The site on this plasmid stabilization protein from Gammaproteobacteria poses a mixed chemical problem. An antibody Fv has to cover aromatic and aliphatic side chains on a helix and its neighboring loop and strand, while accommodating the charged groups around them. The binding effects described here all come from computed structures, and neither the effects nor the structures have been measured.

Target sequence: MSKVEVTQVAVQSLTMLSRYMAEFISPADALKVVSQLLNLSQQRLSDNPLQFPLCHELERLGVMDYRQITVDKYKILYRYDPSLDTAFITAFMRQKQSAQQLLIDYTLLSR

Starting Fv: VH: QVQLVQSGAEVKKPGSSVKVSCKASGGTLSNLVISWVRQAPGQGLEWMGGIMVIFDVTNYAQKFQGRVTITADESTSTAYMELSSLRSEDTAVYYCARLLLYARAMDFWGQGTLVTVSS VL: DIQMTQSPSSLSASVGDRVTITCRASQSIDIGLNWYQQKPGKAPKLLIYAASILASGVPSRFSGSGSGTDFTLTISSLQPEDFATYYCQQYGDYSLTFGQGTKVEIK

A model of the two together, with the target as the first chain:
Amino acid sequence: MSKVEVTQVAVQSLTMLSRYMAEFISPADALKVVSQLLNLSQQRLSDNPLQFPLCHELERLGVMDYRQITVDKYKILYRYDPSLDTAFITAFMRQKQSAQQLLIDYTLLSR
Amino acid sequence: QVQLVQSGAEVKKPGSSVKVSCKASGGTLSNLVISWVRQAPGQGLEWMGGIMVIFDVTNYAQKFQGRVTITADESTSTAYMELSSLRSEDTAVYYCARLLLYARAMDFWGQGTLVTVSS
Amino acid sequence: DIQMTQSPSSLSASVGDRVTITCRASQSIDIGLNWYQQKPGKAPKLLIYAASILASGVPSRFSGSGSGTDFTLTISSLQPEDFATYYCQQYGDYSLTFGQGTKVEIK
């Protein structure tokens, strides 16, 4: 079982999704949605951190460090460090949200 | 500006289901919150629920929980409301409307769909 | 759910009259109240949101006031096109509910 860590940016981006949903559904229901997404991503990455493809958007830019999970309308960005046998969940976003723009906004990728 | 165009009138038997469509034109469905409101003949307005399309999250009025299903198909720019186990008291005009989240107000409405439930 | 009670259920008035419709919430909804106008065979039209803000294109003879549990829609000088049914709608909860409606009829 591989180790899974949730980065500060992942927590921040997940919080942003929850706040946006809470404009329409209750904060408690929004928390349930994002908690299920977090739990699912941790379980799948613990089982096999290499089962998911490289992020196509970033791959086209020559950035090969990130892989993505697609779940319903959501996209989870992560990287895997084989020396630590650890997946680092980097961000949670809407499926059609730009991974490049998110990484730039959190200063994780140069413009 | 977005326009909401609903499917035509339907006549249904008790115990059956109805699925009303609401097609968005002049914009994209993805950016919308679609709300469903019904009105029985000579009666007031009754909110049934809605969908925040971008996240595919739904919110249902307690009265309709378990009988109503609201969905959206972004590829056809169409939202749907399905009501099951129909009764004669479900005879109504069903409206879809854009819900403005900052006001939680329905500022733009479809033309309405008459659903008649009779034996 | 928060219940909304409108009064009166109907009224008769003449062109030029000042008309007042009230709406009471079963618990405080701060300013989370909207008003709609509906004419027979038509979809409702948003008049006022956040208790007092006129929607785009709504004539200034319409005004809204109130906060907490008690809200008022006022038409300062009734016009022929204002004969309709009026509904309040709350959003102080994650469920939307309407009042029963107030029918304004020609005297």
């Amino acid at each position: 079982m591989s180790k899974v860590e949730v980065t500060q940016v992942a927590v921040q981006s997940l919080t942003m999704l929850s706040r946006y949903m809470a404009e329409f559904i209750s904060p408690a229901d929004a928390l349930k949605v994002v908690s299920q997404l977090l739990n699912l991503s941790q379980q799948r990455l613990s089982d096999n951190p290499l089962q998911f493809p490289l992020c196509h958007e970033l791959e086209r830019l020559g950035v090969m460090d990130y892989r993505q999970i697609t779940v319903d309308k959501y996209k989870i960005l992560y990287r895997y460090d084989p020396s630590l046998d650890t997946a680092f969940i980097t961000a949670f976003m809407r499926q059609k949200q730009s991974a490049q723009q998110l990484l730039i906004d959190y200063t994780l990728l140069s413009r | 500006q977005v326009q909401l165009v609903q499917s035509g009138a339907e006549v249904k038997k008790p115990g059956s289901s109805v699925k009303v469509s609401c097609k968005a034109s002049g914009g994209t469905l993805s950016n919308l919150v679609i709300s469903w409101v019904r009105q029985a003949p000579g009666q007031g307005l009754e909110w049934m629920g809605g969908i925040m399309v971008i996240f595919d999250v739904t919110n249902y009025a307690q009265k309709f929980q378990g009988r109503v299903t609201i969905t959206a198909d972004e590829s056809t720019s169409t939202a749907y409301m399905e009501l099951s186990s129909l009764r004669s008291e479900d005879t109504a005009v069903y409206y879809c409307a854009r819900l403005l989240l900052y006001a939680r107000a329905m500022d733009f409405w479809g033309q309405g769909t008459l659903v008649t439930v009779s034996s | 759910d928060i219940q909304m009670t409108q009064s009166p259920s109907s009224l008769s008035a003449s062109v030029g009259d000042r008309v007042t419709i009230t709406c009471r919430a079963s618990q405080s909804i701060d300013i989370g109240l909207n008003w709609y106008q509906q004419k027979p065979g038509k979809a409702p039209k948003l008049l006022i949101y956040a208790a007092s803000i006129l929607a785009s294109g709504v004539p200034s003879r319409f005004s809204g006031s109130g906060s907490g549990t008690d809200f008022t829609l006022t038409i300062s000088s009734l016009q022929p096109e204002d004969f309709a049914t009026y509904y309040c709608q709350q959003y102080g909860d994650y469920s939307l509910t309407f009042g029963q409606g107030t029918k304004v009829e020609i005297k």

Numbering is sequential along each chain. At the start, heavy-chain CDR-H2 covers target L17, Y20, M21, I25 and Y74, while several loops converge on target F24. Target E23, K73, R94 and K96 supply the nearby charges. Each design is compared with the template, the best sequence up to that point.

The heavy-chain I51→H/V57→I variant is predicted to bind less well. In CDR-H2, I51 only grazes target F24, while V57 rests against target I25. The variant cannot be placed reliably, so its contacts are unknown. A polar ring replacing isoleucine may disturb the loop's support, but the two mutations cannot be separated here.

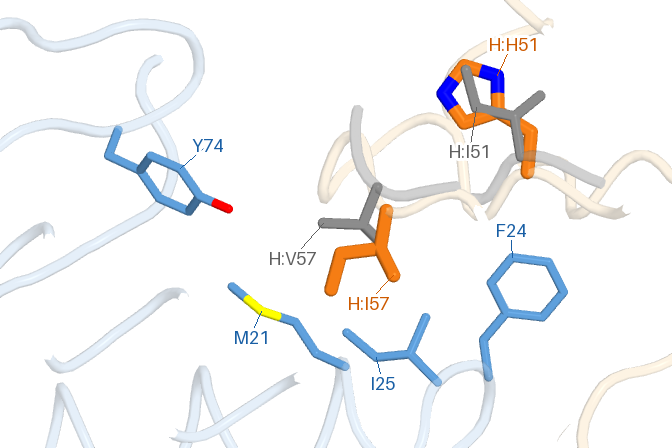
Heavy-chain I51→H/V57→I overlaid on the template's pose near target M21, F24, I25 and Y74, with old side chains gray, new ones orange and target residues blue. Only one of the repeated predictions is pictured each time, with dashes for its possible hydrogen bonds; the text goes by what most predictions agree on, which may be fewer bonds.

Swapping in heavy-chain D56→K/R104→D is expected to leave a weaker binder. D56 in CDR-H2 lies against target K73, and R104 in CDR-H3 hydrogen-bonds to the backbone of target E23. No dependable binding geometry emerges. Both reversals would put like charges near each other, and aspartate cannot replace arginine as a hydrogen-bond donor.

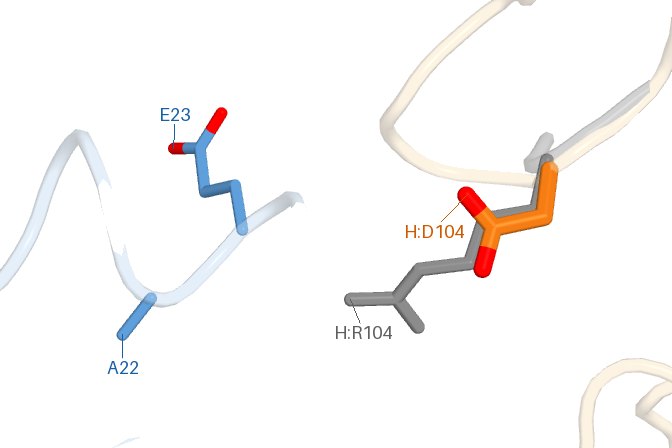
Heavy-chain R104→D overlaid on the template's pose beside target A22 and E23.

Incorporating heavy-chain V33→L/light-chain Y94→F reduces predicted affinity. Heavy-chain V33 in CDR-H1 touches target F24, and light-chain Y94 in CDR-L3 runs along target F24, I25, S26 and P27. The new complex is too uncertain to read. Leucine might crowd the target ring, or the lost hydroxyl might matter.

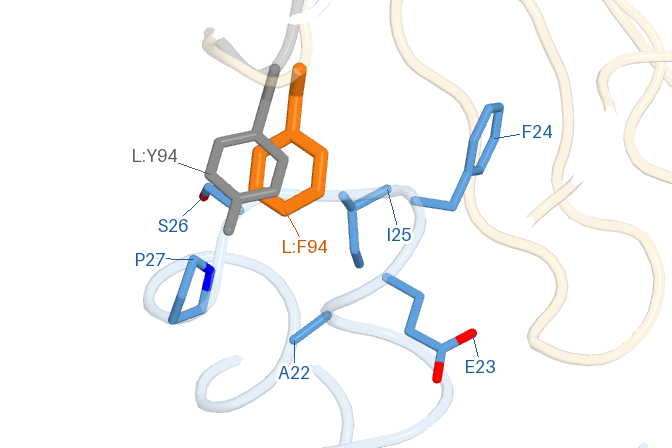
Light-chain Y94→F overlaid on the template's pose along target A22 through P27.

The heavy-chain G50→L/light-chain Y94→L variant is modelled as affinity-reducing. Heavy-chain G50, at the base of CDR-H2, only just reaches target F24, and there may be no room for a side chain there. The light-chain leucine also gives up a broad aromatic face. Without a trustworthy placement, both explanations remain conjecture.

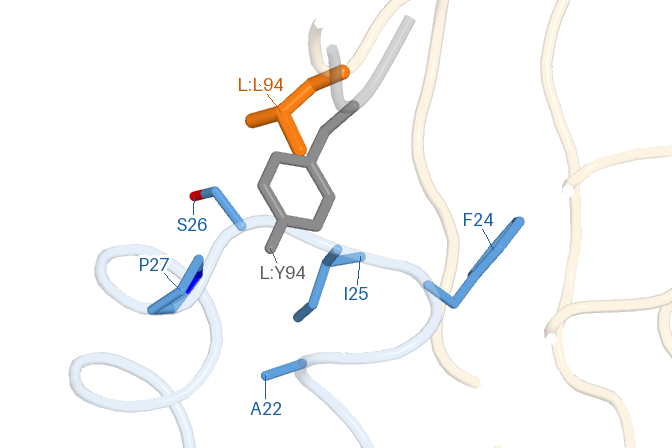
Light-chain Y94→L overlaid on the template's pose near target A22, F24, I25, S26 and P27.

Swapping in heavy-chain I54→V/V57→I gives a stronger predicted binder. The smaller V54 keeps the contacts with target Y20 and R94, while I57 reaches target M21 as well as I25. Heavy-chain F55 loses its backbone hydrogen bond to target Y74, a cost that the wider nonpolar contact plausibly outweighs. Neither mutation is isolated, though I57's presence here points to H51 as the earlier liability. Both enter the template.

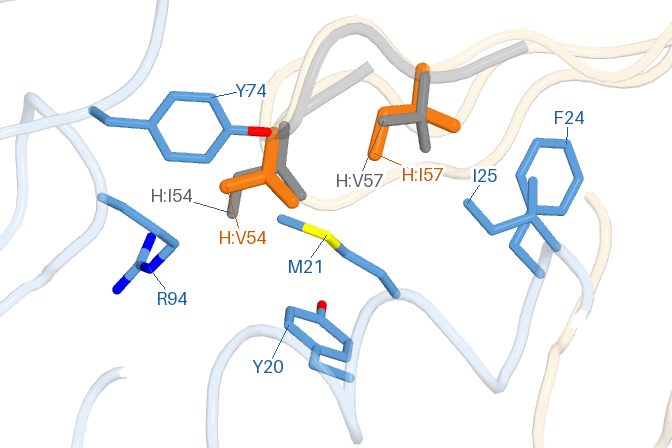
Heavy-chain I54→V/V57→I with target Y20, M21, F24, I25, Y74 and R94.

Incorporating heavy-chain F55→Y/L101→G is predicted to reduce affinity sharply. F55 at the tip of CDR-H2 nestles among target L17, Y20, M21, Y74 and R94, and L101 in CDR-H3 covers target E23 and F24. The variant finds no convincing fit. Tyrosine may push a hydroxyl into a largely nonpolar pocket, while glycine removes a contacting side chain altogether.

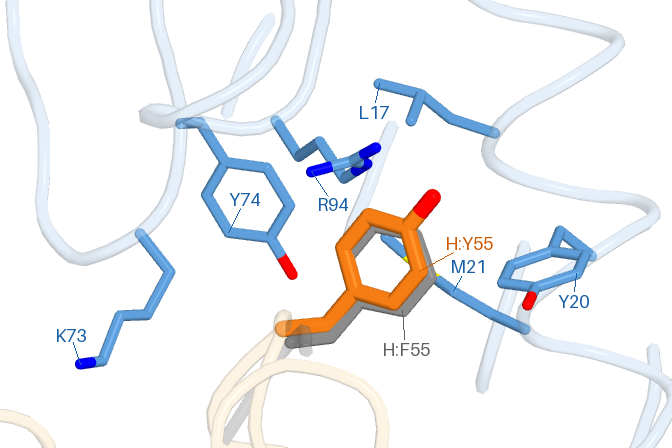
Heavy-chain F55→Y among target L17, Y20, M21, K73, Y74 and R94.

The heavy-chain S30→D/N31→D variant is computed to enhance affinity. Neither original CDR-H1 residue contacts the target consistently, whereas D30 forms a salt bridge with target K96 and D31 with target R94. The carboxylates appear to complement this basic edge without sacrificing any existing contact. The pair is carried forward.

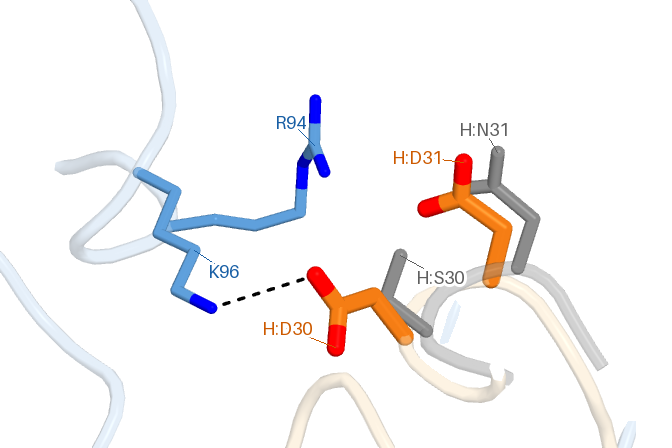
Heavy-chain S30→D/N31→D with target R94 and K96.

Swapping in heavy-chain V54→I/N59→D is expected to leave a much weaker binder. V54 meets target Y20 and R94, and N59 in CDR-H2 both touches target F24 and hydrogen-bonds to its backbone. The resulting pose is unreliable. Since I54 merely restores the starting residue, suspicion falls on D59, which lacks the amide needed to donate a hydrogen bond.

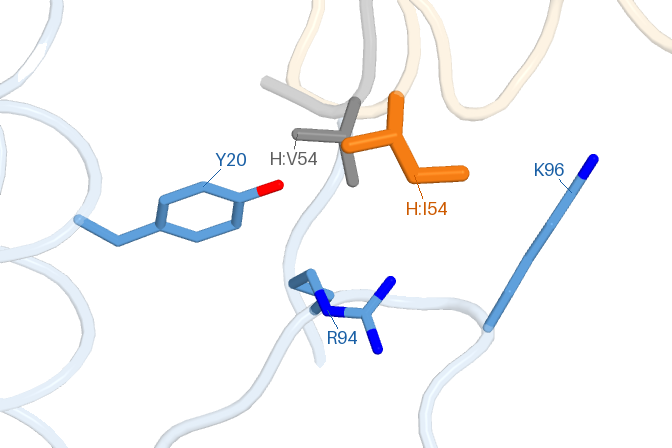
Heavy-chain V54→I overlaid on the template's pose near target Y20, R94 and K96.

Incorporating heavy-chain D56→G/L101→K lowers modelled affinity. G56 retains only a trace of the contact with target K73. L101 spans target Y20, E23 and F24 in this template, but K101 touches only E23, without a salt bridge. Heavy-chain N59 also loses its hydrogen bond. Light-chain Y94 regains contact with target F24, apparently too little to offset the thinner coverage of the aromatic rings.

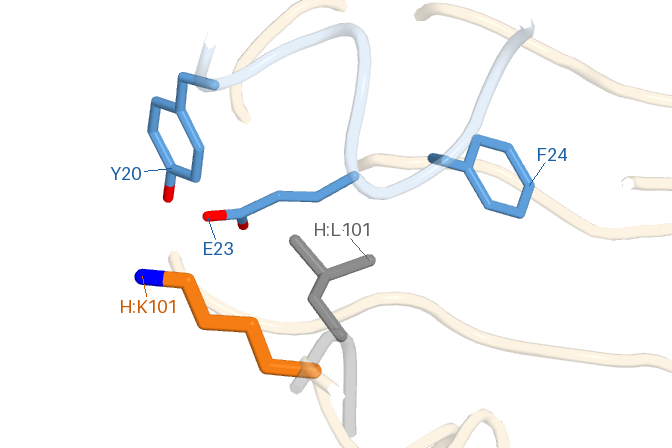
Heavy-chain L101→K with target Y20, E23 and F24.

The heavy-chain F55→D/light-chain Y94→F variant is predicted to be affinity-reducing. Heavy-chain D55 hydrogen-bonds to target Y20 and forms a salt bridge with target R94, but abandons target L17, M21 and Y74. Nearby, heavy-chain M52 loses target M21, V54 loses target Y20, and D30 loses its bridge to target K96. Light-chain F94 keeps the tyrosine's contacts, so the likely lesson is that new polar bonds do not pay for an emptied hydrophobic pocket.

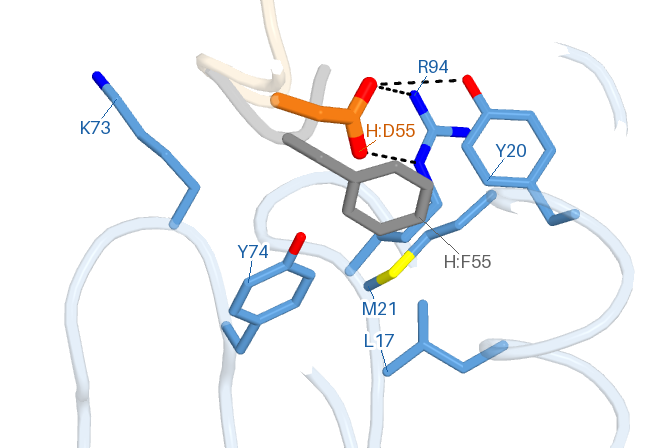
Heavy-chain F55→D among target L17, Y20, M21, K73, Y74 and R94.

Swapping in heavy-chain M52→Y/light-chain Y94→L leaves a far weaker binder in the prediction. Heavy-chain M52 in CDR-H2 fits against target Y20, M21 and F24, where a rigid ring may not follow the path of a flexible methionine. Light-chain leucine offers less surface to target I25, S26 and P27. The docking is uncertain, and either could be responsible.

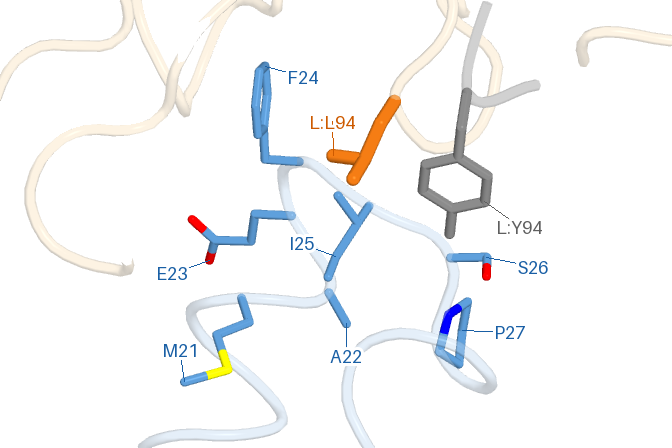
Light-chain Y94→L overlaid on the template's pose along target M21 through P27.

Incorporating heavy-chain V53→Q/F55→L is expected to cut affinity substantially. V53 only brushes target K73 and may serve mainly to shape CDR-H2. Leucine keeps position 55 hydrophobic but probably fills the pocket less completely than phenylalanine. No well-defined complex is available to distinguish these effects.

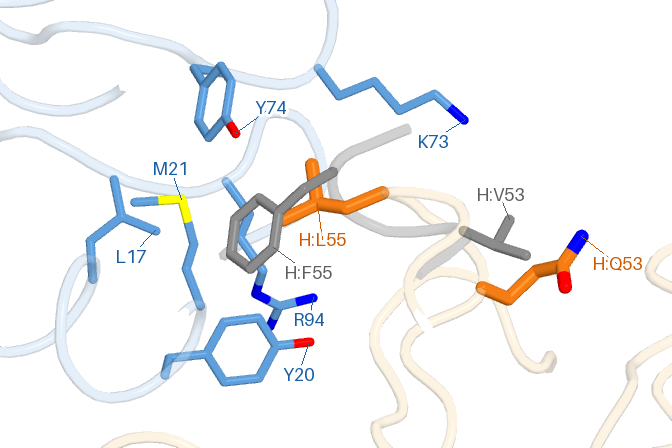
Heavy-chain V53→Q/F55→L near target L17, Y20, M21, K73, Y74 and R94.

The heavy-chain D56→P/R104→V variant is modelled as strongly affinity-reducing. Proline replaces the residue beside target K73 and could distort the CDR-H2 turn. Valine cannot reproduce the arginine's hydrogen bond to the backbone of target E23. Both are inferences from the template, as the variant's orientation is unresolved.

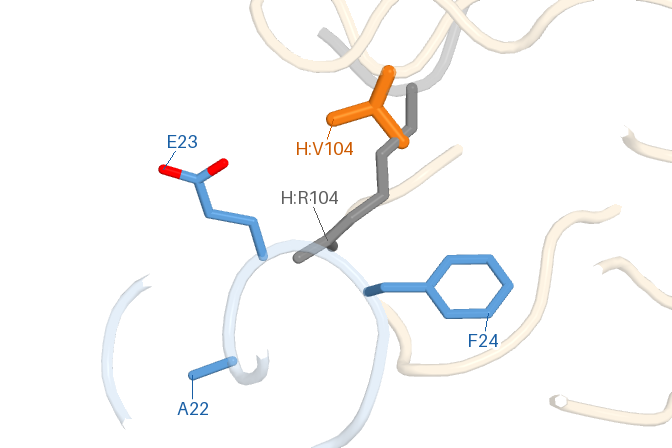
Heavy-chain R104→V overlaid on the template's pose near target A22, E23 and F24.

Swapping in heavy-chain L29→F/light-chain S95→P yields a stronger predicted binder. Neither position contacts the target steadily, before or after. The neighboring light-chain Y94, however, gains a hydrogen bond to the backbone of target E23 and contact with F24, while leaving target I25 and S26. Heavy-chain V54 loses target Y20. Proline may reposition CDR-L3 and phenylalanine may brace CDR-H1, but their shares are unknown. Both join the template.

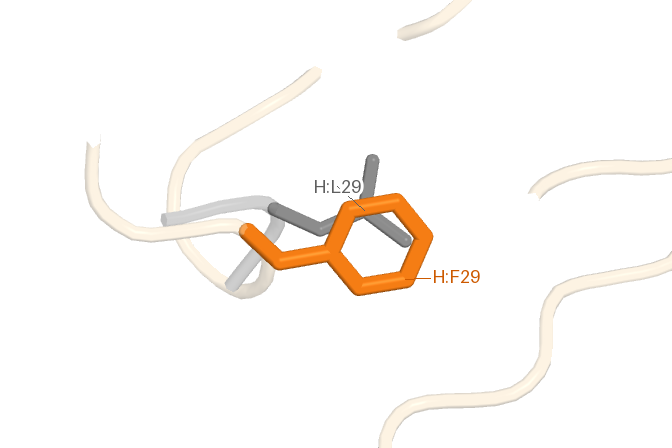
Heavy-chain L29→F, with no target residue close enough to be drawn.

Incorporating heavy-chain V33→T/light-chain I31→S leaves predicted affinity about the same. Threonine has nearly the shape of valine and preserves the contact with target F24. Light-chain position 31 in CDR-L1 makes no steady contact as either residue. The template is unchanged.

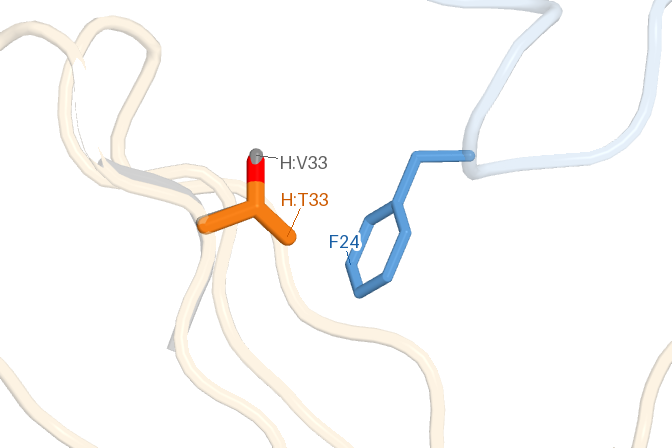
Heavy-chain V33→T beside target F24.

The heavy-chain L32→M/L100→M variant is computed to be roughly affinity-neutral. These CDR-H1 and CDR-H3 positions remain hydrophobic and do not engage the target consistently in either form. The salt bridge from heavy-chain D31 to target R94, absent in the current template, returns without a clear benefit. Neither mutation is kept.

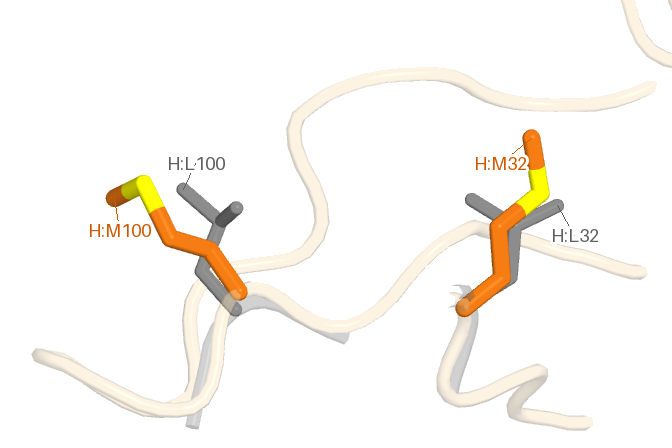
Heavy-chain L32→M/L100→M, with no target residue close enough to be drawn.

Swapping in heavy-chain D56→I/light-chain Y94→F is expected to leave an about equally good binder, so the template stays. Heavy-chain I56 still lies against target K73, suggesting that an acid is dispensable there. Light-chain F94 loses the hydrogen bond to target E23 but keeps its ring against target F24. Unless the mutations offset each other, the hydroxyl contributes little, which makes heavy-chain V33→L the likelier problem in the earlier pairing.

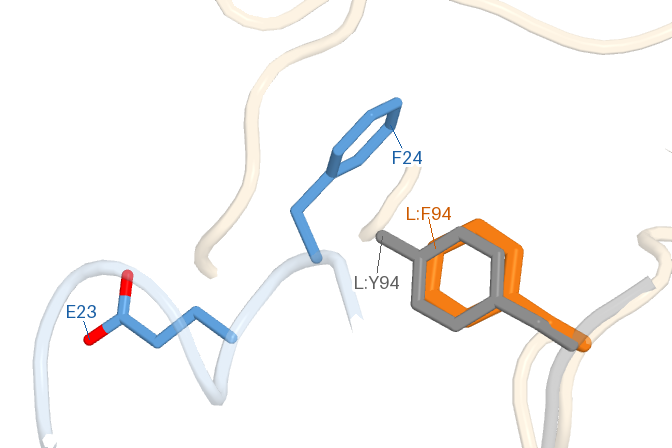
Light-chain Y94→F with target E23 and F24.

Incorporating heavy-chain N59→H/R104→F greatly reduces predicted affinity. N59 and R104 hydrogen-bond to the backbone at target F24 and E23, respectively. Phenylalanine cannot make such a bond, and histidine may present its donor at the wrong distance or angle. The variant has no credible pose to confirm either idea.

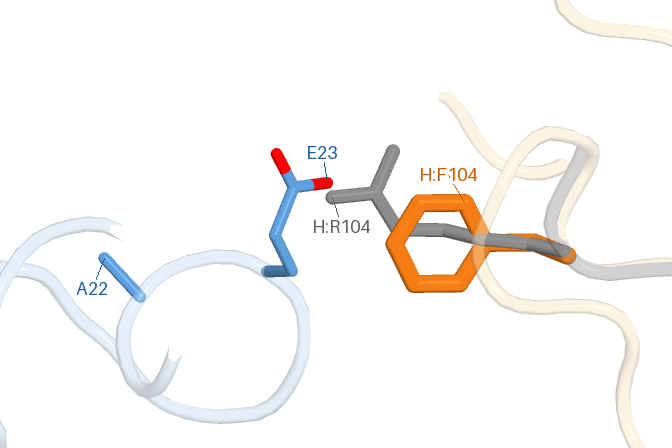
Heavy-chain R104→F overlaid on the template's pose beside target A22 and E23.

The best design overall carries heavy-chain L29→F/S30→D/N31→D/I54→V/V57→I and light-chain S95→P. It is predicted to bind far better than the starting Fv, with a confidently modelled interface.

Final Fv: VH: QVQLVQSGAEVKKPGSSVKVSCKASGGTFDDLVISWVRQAPGQGLEWMGGIMVVFDITNYAQKFQGRVTITADESTSTAYMELSSLRSEDTAVYYCARLLLYARAMDFWGQGTLVTVSS VL: DIQMTQSPSSLSASVGDRVTITCRASQSIDIGLNWYQQKPGKAPKLLIYAASILASGVPSRFSGSGSGTDFTLTISSLQPEDFATYYCQQYGDYPLTFGQGTKVEIK

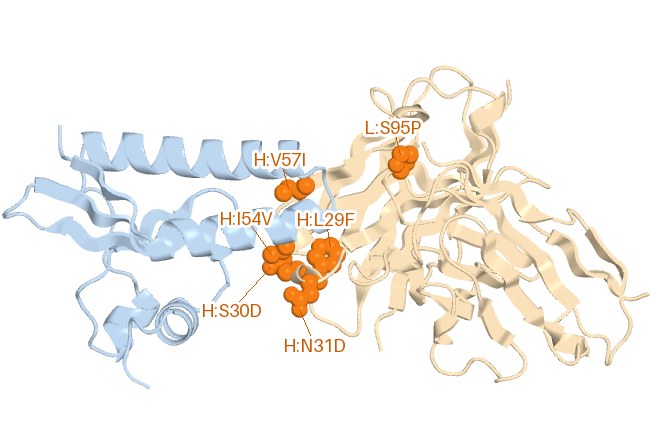
The whole final complex, with the target pale blue, the binder pale orange and side chains that differ from the start as orange spheres.

For this target, the predictions favor a closely fitted hydrophobic center. Heavy-chain F55 fills the pocket formed by target L17, Y20, M21, Y74 and R94, flanked by flexible M52 and branched V54 and I57. Target F24 is best surrounded by a small branched residue at heavy-chain 33, leucines at heavy-chain 99 and 101, and an aromatic ring at light-chain 94, here followed by proline.

Around that center, they favor hydrogen-bond donors for the target backbone at E23 and F24, supplied by heavy-chain R104 and N59, and acids facing the basic edge. Heavy-chain D30 pairs with target K96, and heavy-chain framework residue E74 with target K73 and K96, while the bridge from heavy-chain D31 to target R94 is intermittent.

Because mutations come in pairs, individual blame is provisional. Still, the predictions argue against replacing heavy-chain F55, N59, L101 or R104, adding bulk at heavy-chain 33, 50 or 52, putting polar residues at heavy-chain 51 or 53, or using leucine at light-chain 94. Heavy-chain 56 appears to accept isoleucine, but designs with lysine, glycine or proline there all have lower predicted affinity.